Designing an antibody Fv against the galactitol utilization operon repressor

The target is the galactitol utilization operon repressor of Enterobacteriaceae, possibly just one domain of it. The site combines a short strand and its adjoining loop with helical surfaces rich in charged residues.

Target sequence: MNSFERRNKIVDLINTQGSVLVMDLSNTFGISEVTIRADLRLLEEKGLVTRFHGGAAKPGSHLAEGDNQEVILEDRYQLASDPKKRIAQAGCGNG

Starting Fv: VH: QVQLVQSGAEVRKPGASVTVSCKTSGYTFTDHSIVWVRQAPGQGLEWMGVISPKKGKTYFAQKFKGRVTLTRDTSTSTVFMELSSLRSDDTAIYYCARLENLLYKNFLTLAIAFWGQGTLVTVSS VL: DIVMTQSPLSLPVTPGEAASISCRSSQSLLYSAGDNDLDWYLQKPGQSPQLLIYLASNRYTGVPHRFSGSGSGTEFTLKISRVEAEDVGVYYCMQNYRLETFGQGTKVEIK

Backbone model:
């Protein structure tokens, strides 16, 4: 999958799910988080996403929705707080 | 108009528990997380924890894990902070505050923008 | 936890003077090119804290332009270009890169 196709899929995921996490995208595409953050920055420069620490969301939905806060807070604390969540998501990825 | 109104001052003995309520109004309760911050007399601010009222998910500073419980009641737009096993150094003003979504050049951050009035909790023998 | 260190802890100023407050973090607060997870708060005497600056350099709504924030990575500065009597209080930096922590506070007072 080339970087153009990857960025299009990221936009599709944001449009269907409302937001994405850098860690989840890195696992899904099998590439580094640095590359995912670079993709998200390019998409943000084009006005296609709003970035936050740890992920991105739809531009028009971010200002008043508690879901964006929960995603940001989850990313901020998740690495230290929930190793069980990583195990469960890895098991679901084989579909 | 966004308001966070806290319950009144409390006095407790060491070893007891205390609950402080924070009633919110002027916005959709489930759209914003509530942070708890305390300030001991003559001291600085100390971040305690946060509750996301939509899913009820909580996160705590390591110092308070196991002693602080945050809950919410969406029907009354109220959050509750319970601190257990009180010690004299838990004497402080306890603030609830609302997390605000702030945007700069399409980068979203969370900052603490609307604060309750504070609740003095005194722990003395 | 990320340790936030402020200096000075006490800052007496003459009205009309500039003031400068430093904040240092124990690790970088730079998330991505240009995005620093550092906020500044003011607590005026007898009041709850109020937000001044977010993302190191952006003034919150209604904050006077005499307040400016700068810095990146581990070193941050809040400047007040001309201190007014209403600016007295305790100034705190706070990081929200990870689990939030405040600096110790800097008490600004008129001498």
């Amino acid at each position: 999958m080339n970087s153009f196709e990857r960025r299009n899929k990221i936009v599709d995921l944001i449009n269907t799910q409302g937001s994405v996490l850098v860690m989840d995208l890195s696992n899904t595409f099998g590439i580094s988080e640095v590359t995912i953050r670079a993709d998200l920055r390019l998409l943000e420069e084009k006005g296609l996403v709003t970035r936050f620490h740890g992920g991105a969301a739809k531009p028009g939905s971010h200002l008043a929705e508690g879901d964006n806060q929960e995603v940001i807070l989850e990313d901020r604390y998740q690495l230290a707080s929930d190793p069980k969540k990583r195990i469960a998501q890895a098991g679901c990825g084989n579909g | 108009q966004v308001q966070l109104v806290q319950s009144g001052a409390e006095v407790r003995k060491p070893g007891a528990s205390v609950t402080v309520s924070c009633k919110t109004s002027g916005y959709t309760f489930t759209d914003h997380s509530i942070v708890w911050v305390r300030q001991a007399p003559g001291q600085g601010l100390e971040w305690m924890g946060v509750i996301s009222p939509k899913k009820g998910k909580t996160y705590f500073a390591q110092k308070f894990k196991g002693r602080v419980t945050l809950t919410r009641d969406t029907s009354t737009s109220t959050v509750f902070m319970e601190l257990s096993s009180l010690r004299s150094d838990d004497t402080a003003i306890y603030y609830c505050a609302r997390l605000e979504n702030l945007l700069y050049k399409n980068f979203l951050t969370l900052a603490i923008a609307f604060w309750g009035q504070g609740t003095l909790v005194t722990v003395s023998s | 936890d990320i340790v936030m260190t402020q200096s000075p802890l006490s800052l007496p100023v003459t009205p009309g003077e500039a003031a400068s407050i430093s904040c240092r973090s124990s690790q970088s607060l730079l998330y991505s090119a240009g995005d620093n997870d550092l906020d500044w708060y003011l607590q005026k005497p007898g009041q709850s804290p109020q937000l001044l600056i977010y993302l190191a350099s952006n003034r919150y709504t209604g904050v006077p332009h005499r307040f400016s924030g700068s810095g990146s990575g581990t070193e941050f500065t809040l400047k007040i270009s001309r201190v007014e009597a209403e600016d007295v209080g305790v100034y705190y930096c706070m990081q929200n890169y990870r689990l939030e922590t405040f600096g110790q506070g800097t008490k600004v007072e008129i001498k």

Numbering is sequential along each chain. Binder residues are marked VH or VL, and unmarked residues are the target's. All structures and binding effects here come from computation, not measurement. Each mutant is built on the current lead, the best design so far, and compared with it.

What follows from VH Asn106→Gly + VH Phe107→Pro + VL Arg98→Tyr? VH Asn106 meets Glu44 and hydrogen-bonds backbone to backbone with Arg51, VH Phe107 lies against Arg51, Phe52 and His53, and VL Arg98 grazes Arg76, Tyr77 and Leu79.

Result: Predicted affinity decreases sharply, with no reliable binding geometry. Glycine and proline may disrupt the loop's pairing with the target strand.

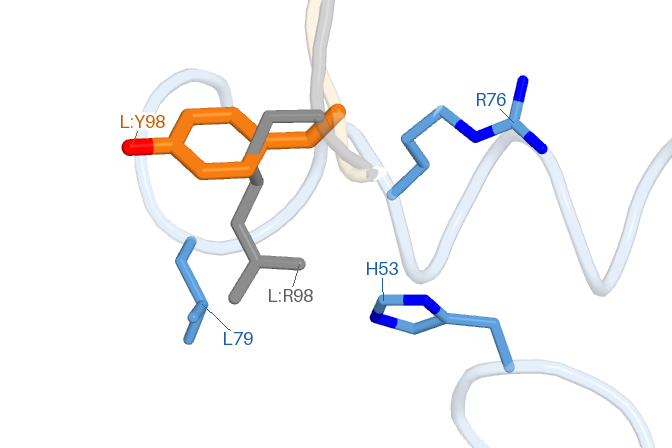
VL Arg98→Tyr, overlaid on the earlier pose near His53, Arg76 and Leu79, with the old side chain gray, the new orange and target residues blue. The close-ups each come from a single predicted structure, whose polar contacts are dashed; only those that persist from model to model count as bonds in the text.

How does VH Tyr59→Leu + VH Phe107→Asp fare? The tyrosine rests on Leu73 and Tyr77, the phenylalanine on Arg51 through His53.

Result: The mutant falls far behind in the prediction and cannot be placed confidently. Losing aromatic packing on both helix and strand is a plausible cause.

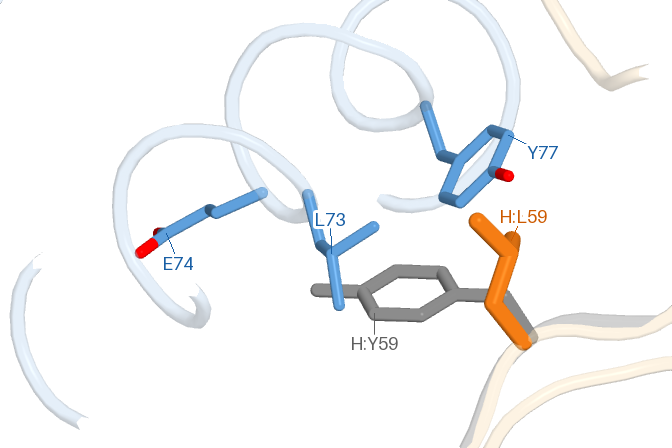
VH Tyr59→Leu, overlaid on the earlier pose near Leu73, Glu74 and Tyr77.

What does VH Ser33→Ala do? The serine hydrogen-bonds to Gln69 through both backbone and side chain.

Result: Predicted affinity increases, and this becomes the current lead. The backbone bond remains and VH Pro53 gains packing on Gly66 and Gln69, though VH Lys54 loses its salt bridge to Asp67. The smaller side chain may let the neighboring loop settle against the helix.

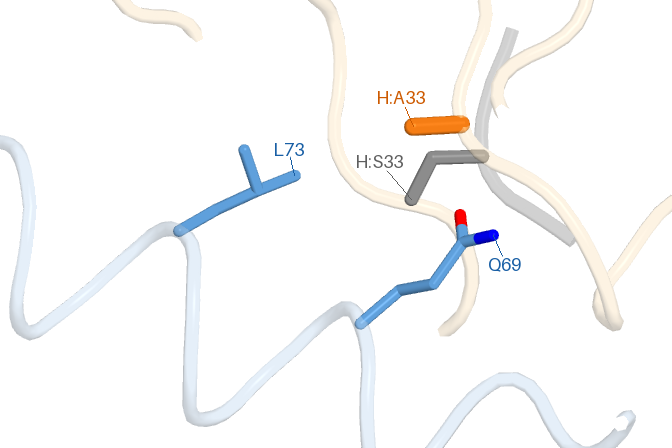
VH Ser33→Ala beside Gln69 and Leu73.

What about VH Glu100→Leu, where the glutamate only brushes Gln69?

Result: This is a much poorer predicted binder, with no dependable pose. The contacts do not explain it; perhaps the glutamate supports the shape of CDR-H3.

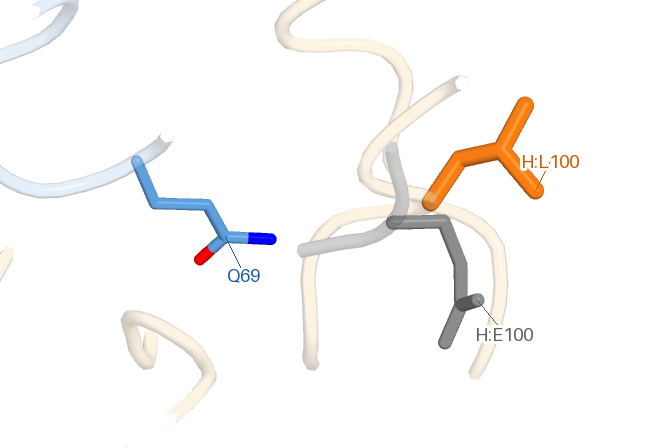
VH Glu100→Leu, overlaid on the earlier pose near Gln69.

Where does VH Lys54→Arg + VL Leu30→Thr + VL Asp37→Glu land? The lysine touches Gly66 and Glu70, the leucine has no lasting target contact, and the aspartate hydrogen-bonds to His53.

Result: It comes out ahead in the prediction, and all three replacements are kept. VH Arg54 restores the Asp67 salt bridge, while VL Glu37 packs against His53 as well as bonding to it. Longer reach may help both, but credit cannot be divided.

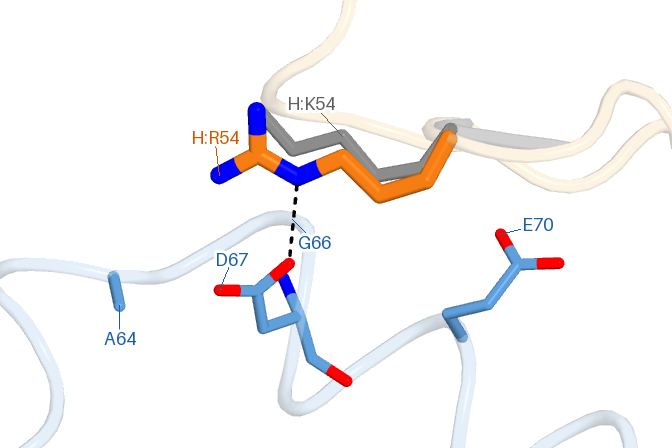
VH Lys54→Arg among Ala64, Gly66, Asp67 and Glu70.

What happens with VH Phe107→Pro alone, at the ring covering Arg51, Phe52 and His53?

Result: Predicted affinity decreases greatly. Proline hardly reaches those residues, suggesting that this surface needs a broad side chain.

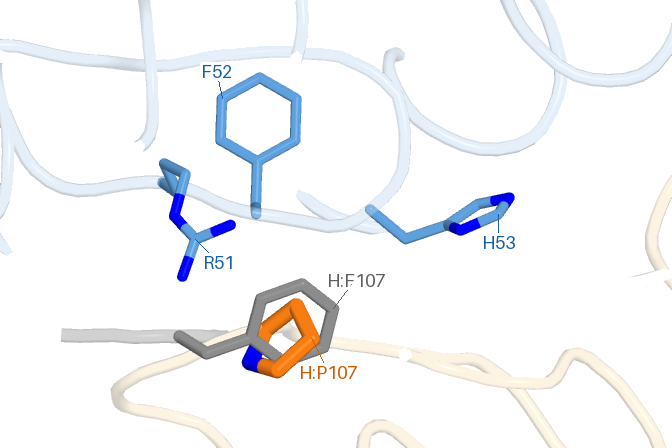
VH Phe107→Pro facing Arg51, Phe52 and His53.

How does VH Asn101→Val compare? The asparagine packs against Glu65 and Gln69 and hydrogen-bonds to the latter.

Result: The mutant is a far poorer predicted binder. Valine keeps the packing and gains a backbone bond to Glu65, but the Gln69 bond disappears, and VH Leu108 leaves Asn68 and Ile72. The amide probably helps position the loop.

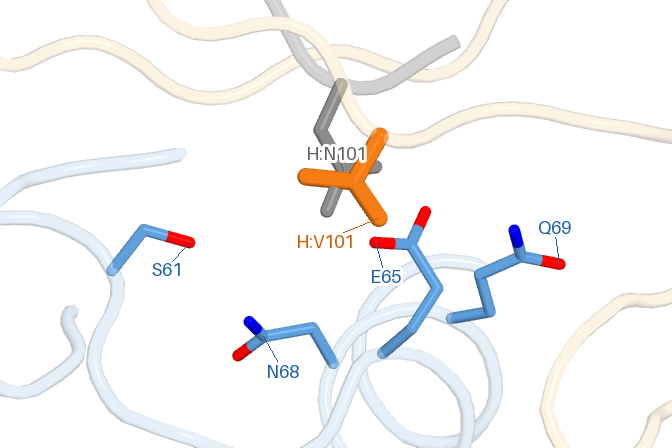
VH Asn101→Val near Ser61, Glu65, Asn68 and Gln69.

What is the effect of VH Val50→Arg + VH Tyr59→Val? Both original residues touch Tyr77, and the tyrosine also meets Leu73.

Result: It comes out far behind in the prediction, without a trustworthy pose. A bulky charge and a shortened neighbor probably suit this hydrophobic patch badly.

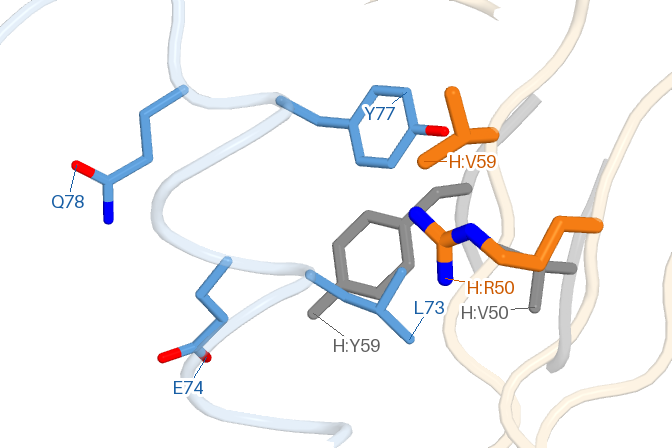
VH Val50→Arg + VH Tyr59→Val near Leu73, Glu74, Tyr77 and Gln78.

How does VH Leu103→Tyr + VH Phe107→Leu perform? The leucine skims Thr50, and the phenylalanine spans Arg51 through His53.

Result: Predicted affinity decreases steeply. VH Tyr103 packs on Thr50, but VH Leu107 holds only Arg51, and VL Glu37 loses His53. Hydrophobicity alone seems unable to replace the ring.

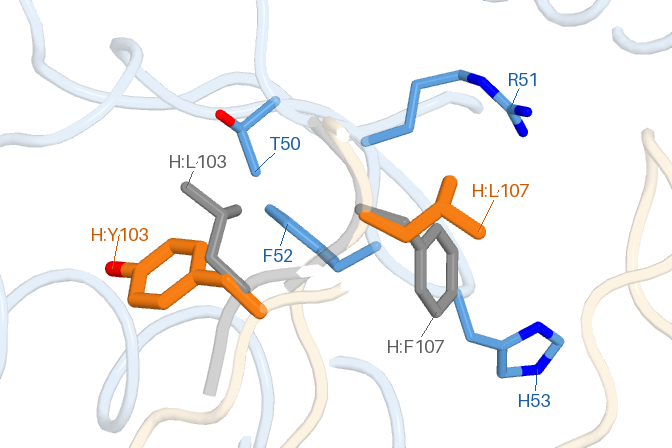
VH Leu103→Tyr + VH Phe107→Leu along Thr50, Arg51, Phe52 and His53.

What comes of VH Tyr59→Met + VH Asn101→Thr + VH Asn106→Thr? The originals contact, respectively, Leu73 and Tyr77, Glu65 and Gln69, and Glu44 and Arg51.

Result: The prediction puts this mutant far behind. Methionine trades Leu73 for Leu79, VH Thr101 keeps the Gln69 bond but loses packing, and VH Thr106 adds a bond to Glu44. VH Leu108 again leaves Ile72, so looser helix packing may outweigh the new bond.

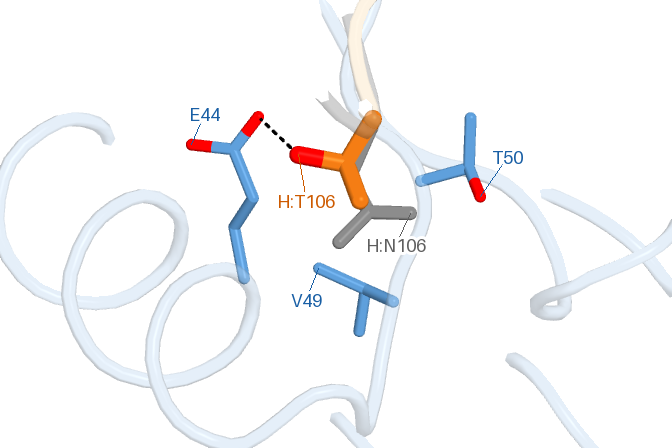
VH Asn106→Thr near Glu44, Val49 and Thr50.

What does VH Lys55→Asn + VH Leu108→Gln bring? The lysine packs on Glu70 and makes a backbone hydrogen bond with it; the leucine pairs with Arg51's backbone and touches Asn68 and Ile72.

Result: A much poorer predicted binder emerges. VH Asn55 loses the Glu70 bond, and VH Gln108 exchanges its packing for a bond to Asn68. A polar group probably suits Ile72 poorly, though either replacement could be responsible.

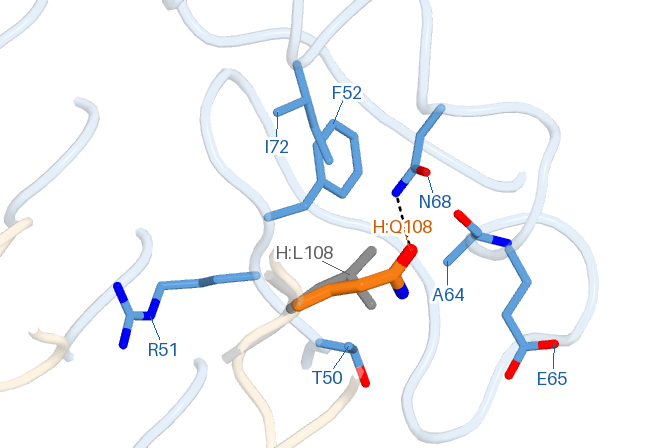
VH Leu108→Gln amid Thr50, Arg51, Phe52, Ala64, Glu65, Asn68 and Ile72.

How does VH Arg54→Leu + VL Ser32→Arg turn out? The arginine contacts Gly66 and Glu70 and forms the Asp67 salt bridge, while the serine hydrogen-bonds to Arg41.

Result: Predicted affinity decreases heavily, and no convincing pose emerges. Removing a positive charge beside acids and adding one beside Arg41 could both hurt.

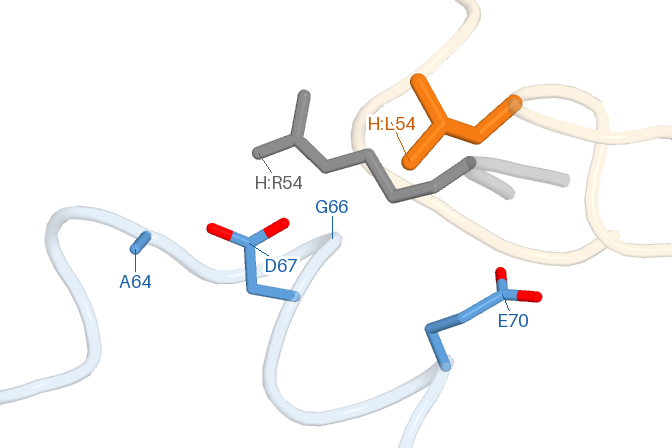
VH Arg54→Leu, overlaid on the earlier pose near Ala64, Gly66, Asp67 and Glu70.

What about VL Tyr31→Phe + VL Ser32→Asp + VL Glu100→Asp? The tyrosine packs on Arg37 and His53 and bonds to Gly54's backbone, the serine bonds to Arg41, and the glutamate engages Arg76 and Tyr77.

Result: This mutant comes out behind in the prediction. VL Phe31 retains only His53, and the shorter VL Asp100 loses the Arg76 salt bridge. VL Asp32 gains one with Arg51, apparently not enough to compensate.

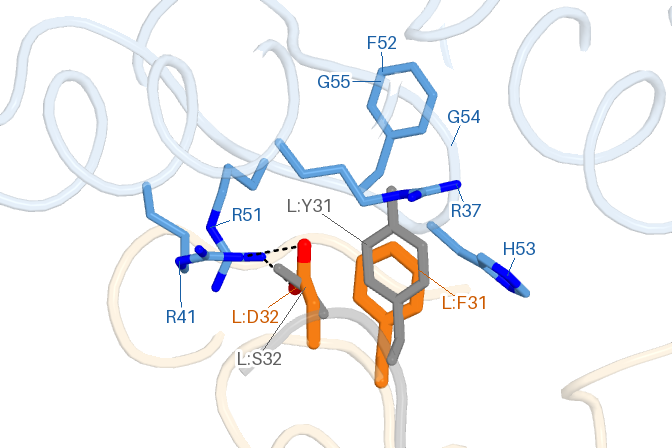
VL Tyr31→Phe + VL Ser32→Asp near Arg37, Arg41 and Arg51 through Gly55.

What does VL Tyr31→Phe do by itself, at the residue touching Arg37, His53 and Gly54?

Result: Predicted affinity decreases by a wide margin. The Gly54 bond and Arg37 packing vanish, and VL Glu37 loses His53, so the hydroxyl appears to anchor this region. The two aspartates in the previous mutant may together have softened the loss.

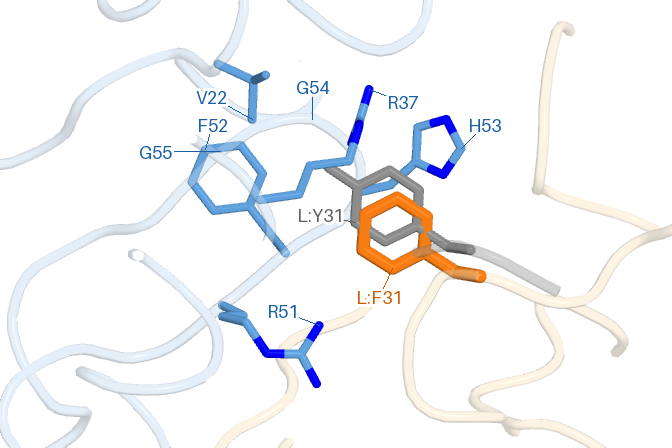
VL Tyr31→Phe near Val22, Arg37 and Arg51 through Gly55.

And VH Arg54→Leu by itself, at the contact with Gly66, Asp67 and Glu70?

Result: It trails far behind in the prediction, with its placement uncertain. This replacement needs no help from VL Arg32 to do harm, probably because leucine cannot complement the acidic surface.

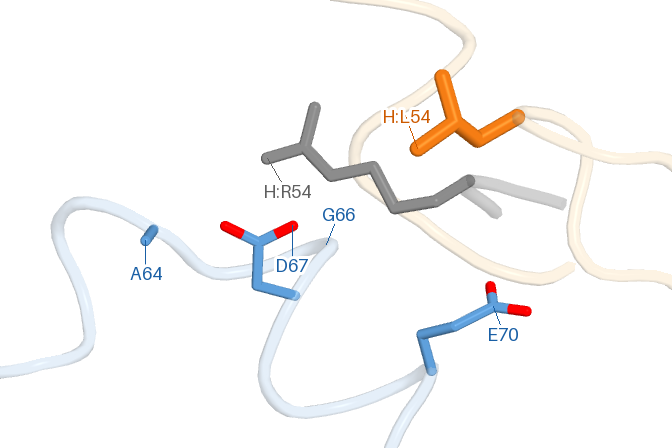
VH Arg54→Leu alone, overlaid on the earlier pose near Ala64, Gly66, Asp67 and Glu70.

What follows from VH Tyr104→Lys + VL Ala33→Glu? The tyrosine has no persistent target contact, and the alanine just grazes Arg41.

Result: The mutant is a better predicted binder and becomes the current lead. Neither new residue holds a steady contact, so direct interactions do not explain the gain. Longer-range electrostatics might contribute.

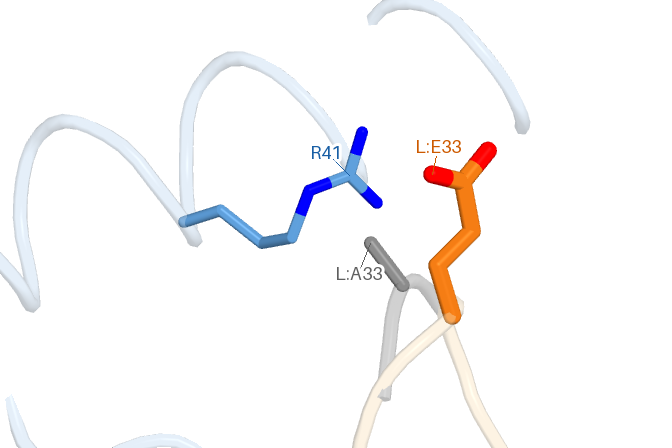
VL Ala33→Glu near Arg41.

How does VH Ala33→Thr + VH Arg54→Lys + VH Phe107→Ile fare? The alanine's backbone bonds to Gln69, the arginine contacts Gly66, Asp67 and Glu70, and the phenylalanine covers Arg51 through His53.

Result: Predicted affinity decreases substantially. Threonine adds a Gln69 bond and Leu73 packing, but VH Pro53 leaves Gly66 and Gln69, lysine disengages, and isoleucine keeps only Arg51. Since earlier leads carried that lysine, crowding by threonine or loss of the ring seems the likelier cause.

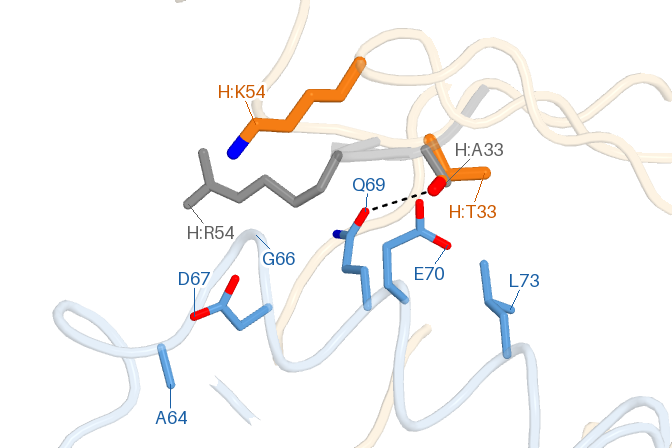
VH Ala33→Thr + VH Arg54→Lys near Ala64, Gly66, Asp67, Gln69, Glu70 and Leu73.

The best design overall carries VH Ser33→Ala + VH Lys54→Arg + VH Tyr104→Lys + VL Leu30→Thr + VL Ala33→Glu + VL Asp37→Glu. It is a far better predicted binder than the start, with a confidently modelled interface.

Final Fv: VH: QVQLVQSGAEVRKPGASVTVSCKTSGYTFTDHAIVWVRQAPGQGLEWMGVISPRKGKTYFAQKFKGRVTLTRDTSTSTVFMELSSLRSDDTAIYYCARLENLLKKNFLTLAIAFWGQGTLVTVSS VL: DIVMTQSPLSLPVTPGEAASISCRSSQSLTYSEGDNELDWYLQKPGQSPQLLIYLASNRYTGVPHRFSGSGSGTEFTLKISRVEAEDVGVYYCMQNYRLETFGQGTKVEIK

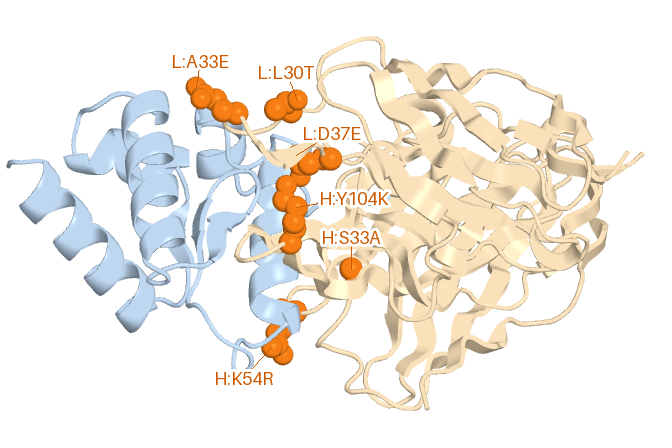
The final complex, with the target pale blue, the binder pale orange and side chains that differ from the start as orange spheres.

Along the target strand, the predictions favor backbone pairing of VH Asn106 and VH Leu108 with Arg51, phenylalanine at VH 107 across Arg51 through His53, and tyrosine at VL 31 to bond with Gly54. Along the helix, they favor small alanine at VH 33 and asparagine at VH 101 beside Gln69, plus a positive residue at VH 54 facing Asp67 and Glu70.

With less certainty, since these changed only in combination, they favor hydrophobic packing from VH Val50, VH Tyr59 and VH Leu108 on Ile72, Leu73 and Tyr77, and glutamates at VL 37 and VL 100 reaching His53 and Arg76. They argue against giving up the aromatic rings or putting aliphatic side chains in place of the polar ones at VH 54, 100 and 101, even where direct contact looks minor.